# Mutating a helical minibinder against a DUF2116 family zinc-ribbon protein

A tyrosine on a β-strand, offering both an aromatic face and a hydrogen-bonding hydroxyl, lay in the midst of this binding site, with hydrophobic and basic residues around it. The target was a DUF2116 family Zn-ribbon domain-containing protein from Prolixibacteraceae, possibly just one domain of it.

Target sequence: MEERKCLECGEQLRGRADQKFCSDACRNAYNNKKMSGSTNYIRKINRILKKNYTILKELNYNDKTTTYKNALMKQGFNFNHFTHIYKTRNGRIYYFCYDQGFSVLENDKYLLVRKEGLVGSI

Starting binder, 63 residues: DPEEDRRLFEIHLEAAGDILRDMPGVSDERVAALQNRLRELARQRGQYDPAGVWDYMKRAAAQ

The binder's first helix lay across the target's strands, including that tyrosine, Tyr94, while its third helix reached the stretch from Val113 to Leu118. All structures and binding effects here were computed, and only experiments could confirm them. Each variant was compared with the baseline, the best design up to that point.

## 1. H12L

H12L was predicted to be advantageous and became the baseline. In the binder's first helix, His12 had hydrogen-bonded to target Thr65 and rested against Thr65 and Leu111. Leucine gave up the hydrogen bond but kept both neighbours, suggesting that a nonpolar partner for Leu111 was worth more than the polar link. Elsewhere, binder Arg21 no longer crowded the like-charged target Arg89, although binder Asp28 lost its salt bridge to that arginine.

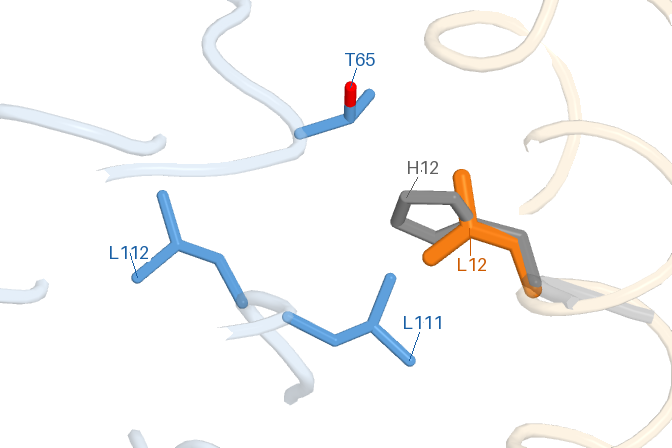
H12L beside target Thr65, Leu111 and Leu112, with the old side chain in gray, the new one in orange and target residues in blue. In every panel, a dashed line is a polar contact in that particular model; the discussion ignores those that don't recur across predictions.

## 2. D22Q

D22Q was predicted to be tolerated, with no real change, so the baseline stayed. Both aspartate and glutamine at this first-helix position leaned on target Tyr86. The negative charge apparently contributed little in this arrangement.

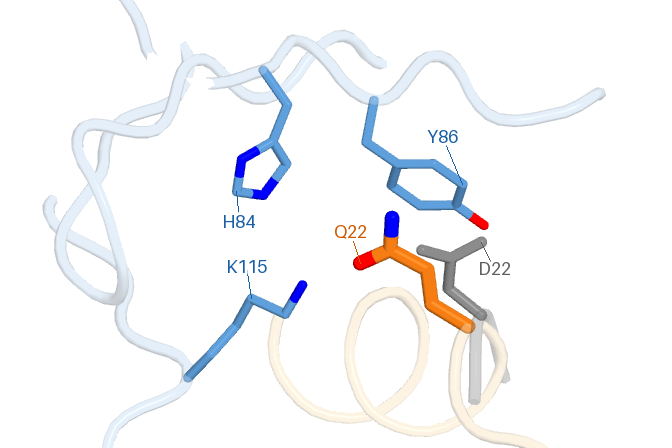
D22Q with target His84, Tyr86 and Lys115.

## 3. L8W + D18F + M23Y

L8W + D18F + M23Y scored far below the baseline, and the binder could not be placed reliably. In the first helix, Leu8 had touched target Thr66, and Met23 had met Leu118 and Val119. Binder Asp18 had formed a salt bridge with target Arg92 and hydrogen bonds with Tyr94 and Tyr86. Phenylalanine cannot replace that side-chain chemistry, but added bulk at any of the three positions could also have been responsible.

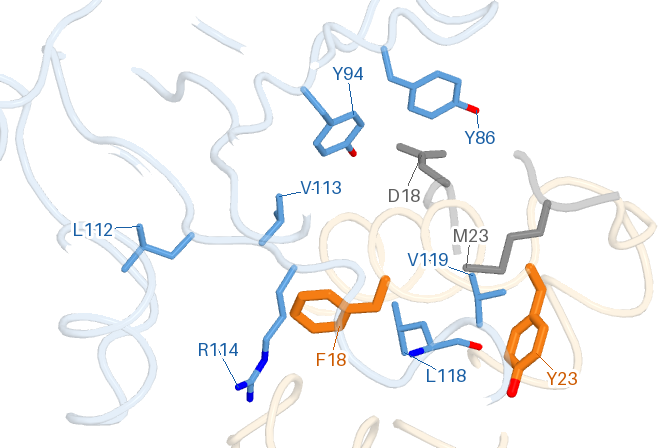
D18F and M23Y laid onto the earlier design's pose, with target Tyr86, Tyr94, Leu118 and Val119 among the residues drawn.

## 4. D18Q

With D18Q alone, predicted affinity decreased sharply and no convincing complex emerged. Glutamine can still hydrogen-bond, but it is neutral and longer than aspartate. The likely lesson was that target Arg92 and Tyr94 needed a short, charged group positioned to engage both.

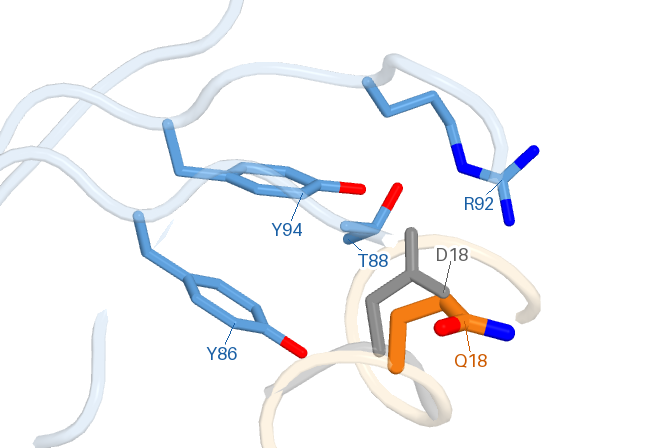
D18Q laid onto the earlier design's pose, with target Tyr86, Thr88, Arg92 and Tyr94.

## 5. A51V

A51V was predicted to be severely damaging. Ala51, in the binder's third helix, had only grazed target Asp63 and Thr65, whereas valine pressed against Asp63. A nonpolar group beside a carboxylate can hinder its hydration, and β-branched residues suit helices less well than alanine. Either could have contributed, though the contacts hardly explained so large a drop.

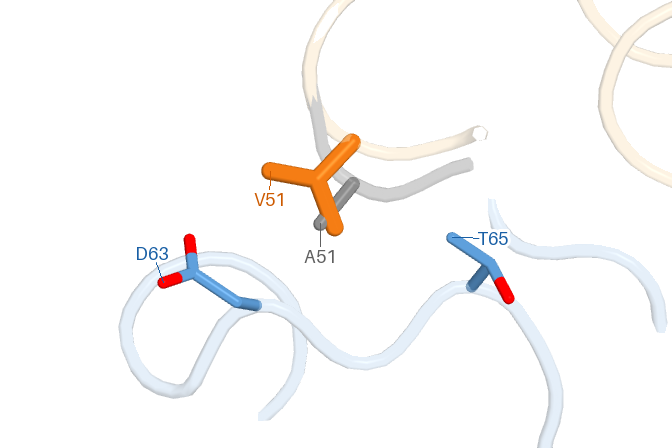
A51V near target Asp63 and Thr65.

## 6. D22E + P24L + M57L

Predicted affinity increased with D22E + P24L + M57L, and all three were carried forward. In the first helix, Glu22 reached target Thr88, where aspartate had leaned on Tyr86. Pro24 had lacked a lasting target contact, but Leu24 met Leu118. In the third helix, Leu57 remained at the fringe of the interface.

Binder Met23 also left target Val119 and settled against the aromatic Tyr86, Tyr94 and Phe96, while Leu12 lost touch with Thr65 and Asp18 lost its backbone hydrogen bond with Tyr86. Better hydrophobic burial and removal of a helical proline were plausible benefits, but no single mutation could be credited.

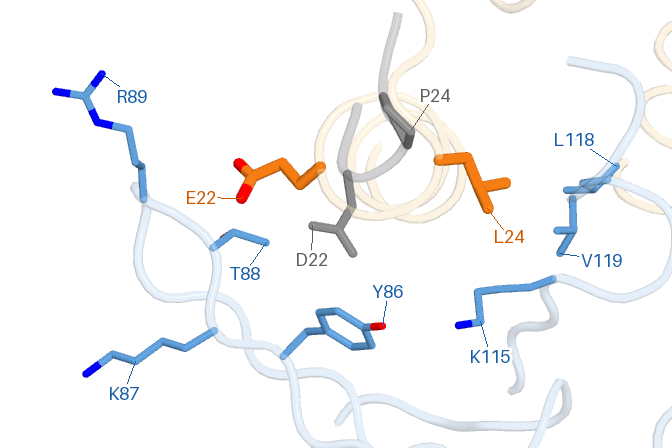
D22E and P24L, with target Tyr86, Thr88, Arg89 and Leu118 among the residues drawn.

## 7. W54F

W54F scored about level with the baseline and was not adopted. In the third helix, Trp54 had covered target Val113, Arg114 and Leu118. Phenylalanine kept Val113 and Arg114 but no longer reached Leu118, and binder Leu12 regained target Thr65. A smaller aromatic ring seemed sufficient here.

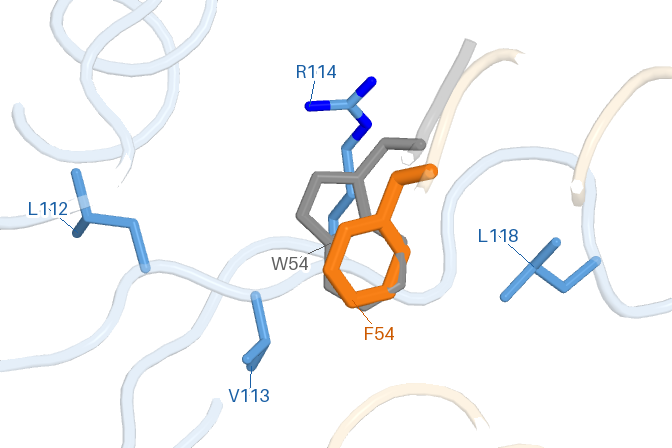
W54F with target Leu112, Val113, Arg114 and Leu118.

## 8. K58Q + A61T

K58Q + A61T scored above the baseline and replaced it. Both positions lay late in the third helix. Gln58 kept lysine's contact with target Gly117 and added a hydrogen bond to Arg114, which a neutral amide can approach more comfortably than a positive charge can.

Binder Ala61 had touched target Leu118, Ser121 and Ile122, with a backbone hydrogen bond to Ser121. Threonine instead lay against Val119 and hydrogen-bonded to its backbone. Binder Trp54 also gained a hydrogen bond to the backbone of target Leu112. These polar links may have explained the gain, but the two mutations were never separated.

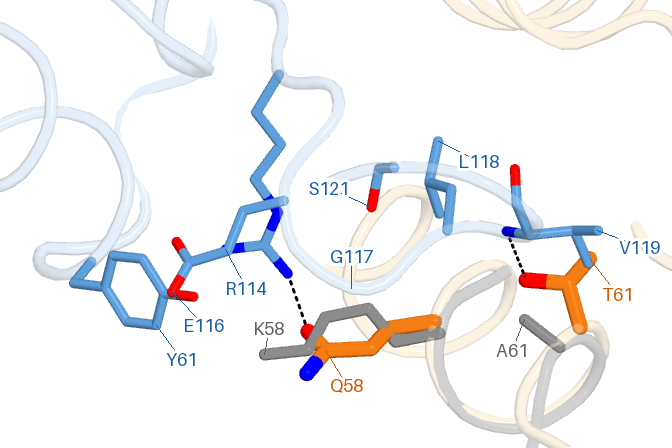
K58Q and A61T, with target Arg114, Gly117, Val119 and Ser121 among the residues drawn.

## 9. L12E + E22Q + D55Y

L12E + E22Q + D55Y brought a large decrease in predicted affinity. The binder shifted, and Glu12 paired with target Arg92 and Tyr94, while binder Glu14 lost its own salt bridge to Arg92 and Ile11 left target Leu111.

In the current baseline, Glu22 had hydrogen-bonded to target Tyr86 and the backbone of Arg89, and formed a salt bridge with Arg89. Gln22 only touched Tyr86 and bonded to the Lys87 backbone. In the third helix, Tyr55 met target Asp63 and Thr65, removing aspartate's repulsion with Asp63 but also its salt bridge to Arg114. The new contacts apparently failed to repay the losses.

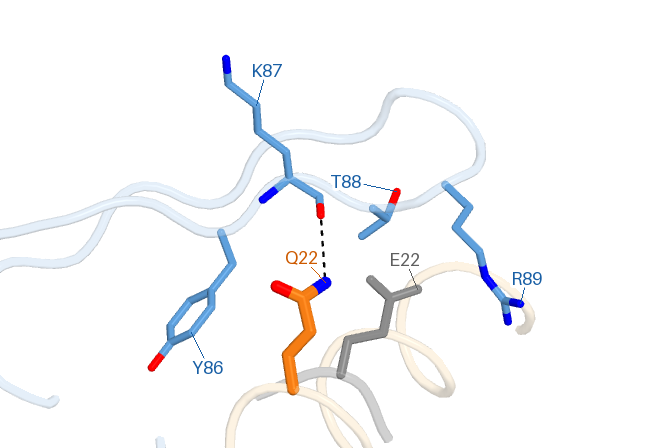
E22Q with target Tyr86, Lys87, Thr88 and Arg89.

## 10. L34I

L34I scored below the baseline. Neither residue at this second-helix position kept a contact with the target, so the interface offered no explanation. Isoleucine's branching may have disturbed the binder's own helix or core.

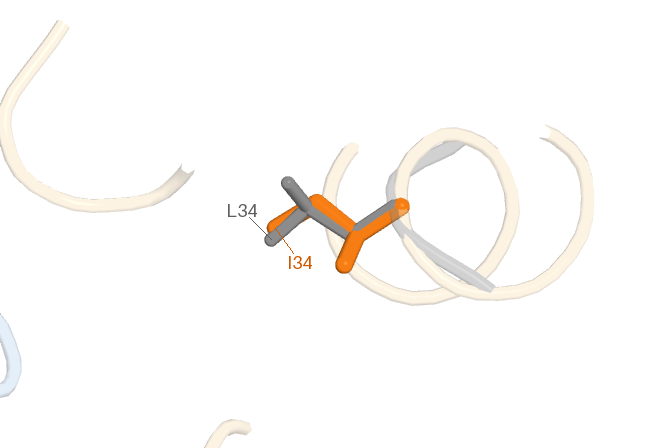
L34I, with no target residue close enough to be drawn.

## 11. E22Q + R30M + W54D

E22Q + R30M + W54D was predicted to be highly damaging, leaving the binding mode unresolved. Gln22 removed the charge facing target Arg89, while Arg30, in the second helix, had only brushed target Val119. Asp54 put a small charged group where a ring had covered target Val113, Arg114 and Leu118. Given that phenylalanine had been tolerated, losing the ring was a reasonable suspect, though unproven.

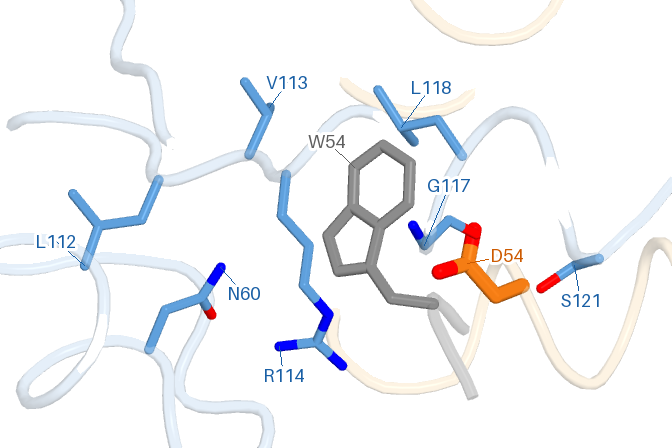
W54D, with target Leu112, Val113, Arg114 and Leu118 among the residues drawn.

## 12. A15V + Y56F + L57M

Predicted affinity fell steeply with A15V + Y56F + L57M. In the first helix, Ala15 had sat against target Tyr94, and valine additionally touched Arg92, Leu111 and Val113. Meanwhile, binder Ile11 lost target Leu111, Ile19 lost Phe96, and Glu22 lost its bond to the Arg89 backbone.

Valine may have wedged the helix away from the strands. Positions 56 and 57, in the third helix, had little or no target contact before or after, but effects within the binder could not be excluded.

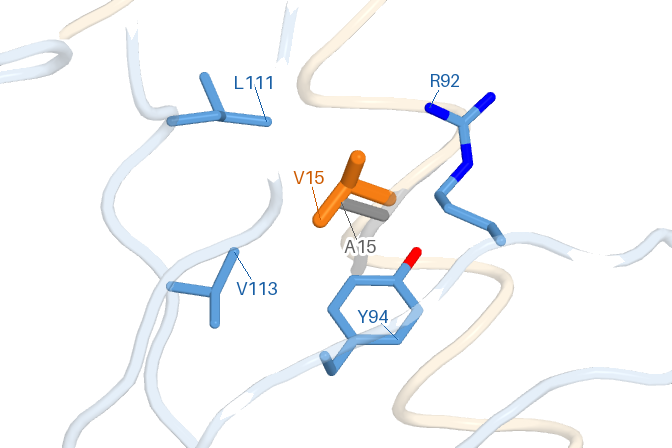
A15V with target Arg92, Tyr94, Leu111 and Val113.

## 13. I19K

I19K scored far below the baseline and yielded no trustworthy docking arrangement. Ile19, in the first helix, had nestled against target Phe96, Val113 and Lys115. Lysine would bring a positive charge into a largely hydrophobic spot beside another lysine, probably incurring both desolvation and repulsion.

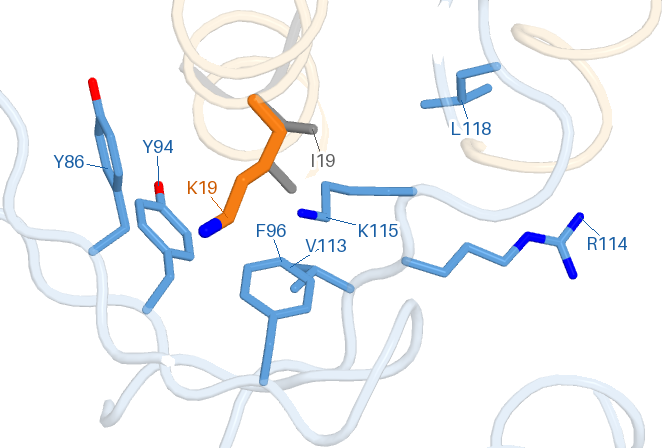
I19K laid onto the earlier design's pose, with target Phe96, Val113 and Lys115 among the residues drawn.

## 14. L20I + E22F + M23H

L20I + E22F + M23H was predicted to be strongly damaging. Along the first helix, Ile20 preserved the contact with target Leu118, but Phe22 reduced glutamate's polar network to a simple contact with Tyr86. His23 touched target Lys115 and Val119, abandoning the aromatic cluster that methionine had occupied. Binder Leu24 also lost target Leu118, and Trp54 lost its bond to Leu112. The cost could not be assigned to one mutation.

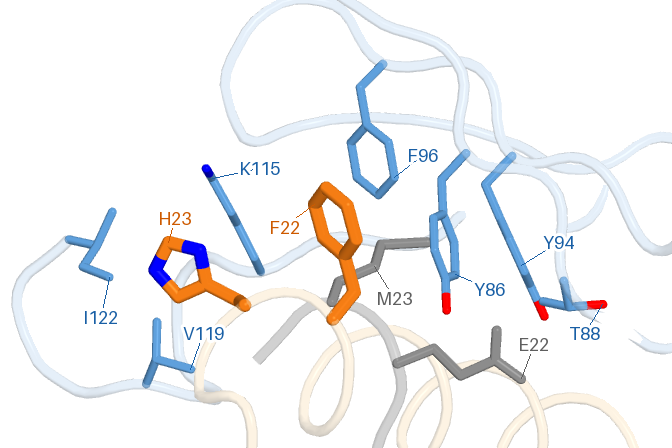
E22F and M23H, with target Tyr86, Tyr94, Phe96 and Lys115 among the residues drawn.

## 15. L20A

L20A caused a large decrease in predicted affinity. Leu20 had lain against target Leu118, which alanine was too short to reach. Binder Leu57 closed on Leu118, but Leu8 lost target Thr66 and Glu22 lost part of its hold on Tyr86. These wider changes suggested that Leu20 helped seat the whole first helix.

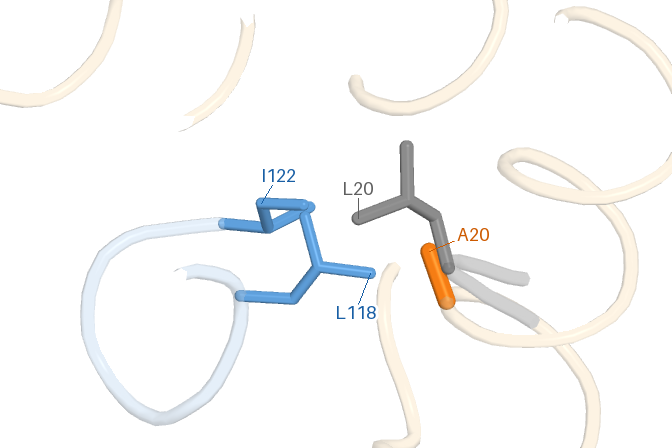
L20A with target Leu118 and Ile122.

## 16. E4A + D18W + L24Q

E4A + D18W + L24Q scored far below the baseline, and the binder's position became uncertain. These first-helix mutations removed the acid paired with target Lys109, replaced the acid serving Arg92 and Tyr94 with a bulky ring, and made a partner of Leu118 polar. The result agreed with the other replacements of Asp18, although only D18Q had isolated that position.

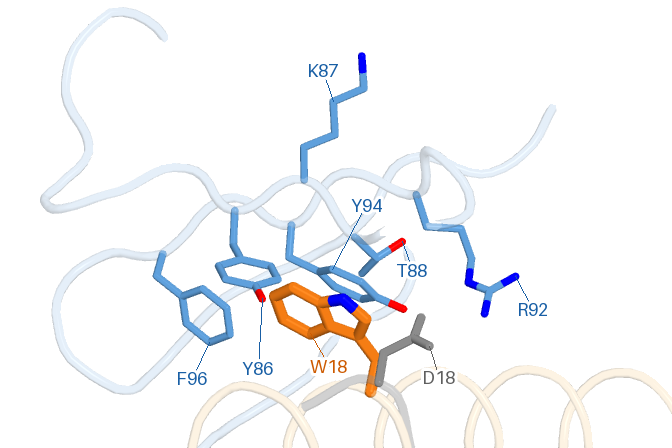
D18W laid onto the earlier design's pose, with target Thr88, Arg92 and Tyr94 among the residues drawn.

## What the target favored

The best design was variant 8, carrying H12L + D22E + P24L + M57L + K58Q + A61T. It scored far above the start in predicted binding, with a confidently modelled interface.

Final sequence: DPEEDRRLFEILLEAAGDILREMLGVSDERVAALQNRLRELARQRGQYDPAGVWDYLQRATAQ

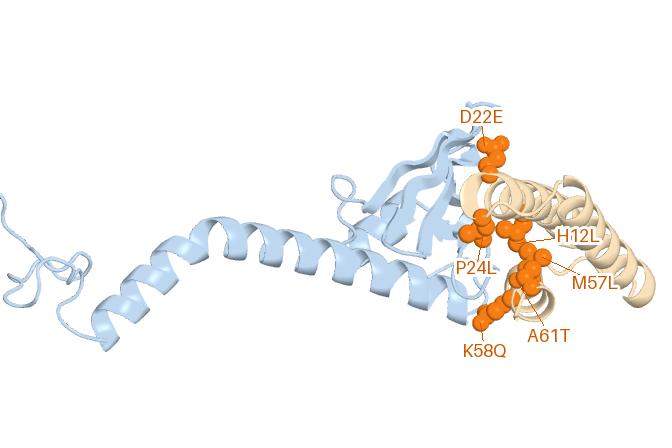
The final complex, with the target in pale blue, the binder in pale orange and side chains that differ from the start as orange spheres.

The predictions favored a hydrophobic first-helix face edged with acids. Single mutations gave the clearest support for binder Asp18 against target Arg92 and Tyr94, Ile19 against Phe96 and Val113, Leu20 against Leu118, and Leu12 against Leu111. Combined mutations suggested keeping a small Ala15, a flexible nonpolar Met23 among the target's aromatics, Leu24 beside Leu118, and Glu22 facing Tyr86 and Arg89.

On the third helix, the predictions favored a small residue at 51, an aromatic at 54, and, as a pair, neutral hydrogen-bonding residues at 58 and 61 for target Arg114 and Val119. They argued against neutralizing Asp18, charging position 19, shortening Leu20, or placing β-branched residues at 34, 51 and possibly 15, even where extra bulk added contacts.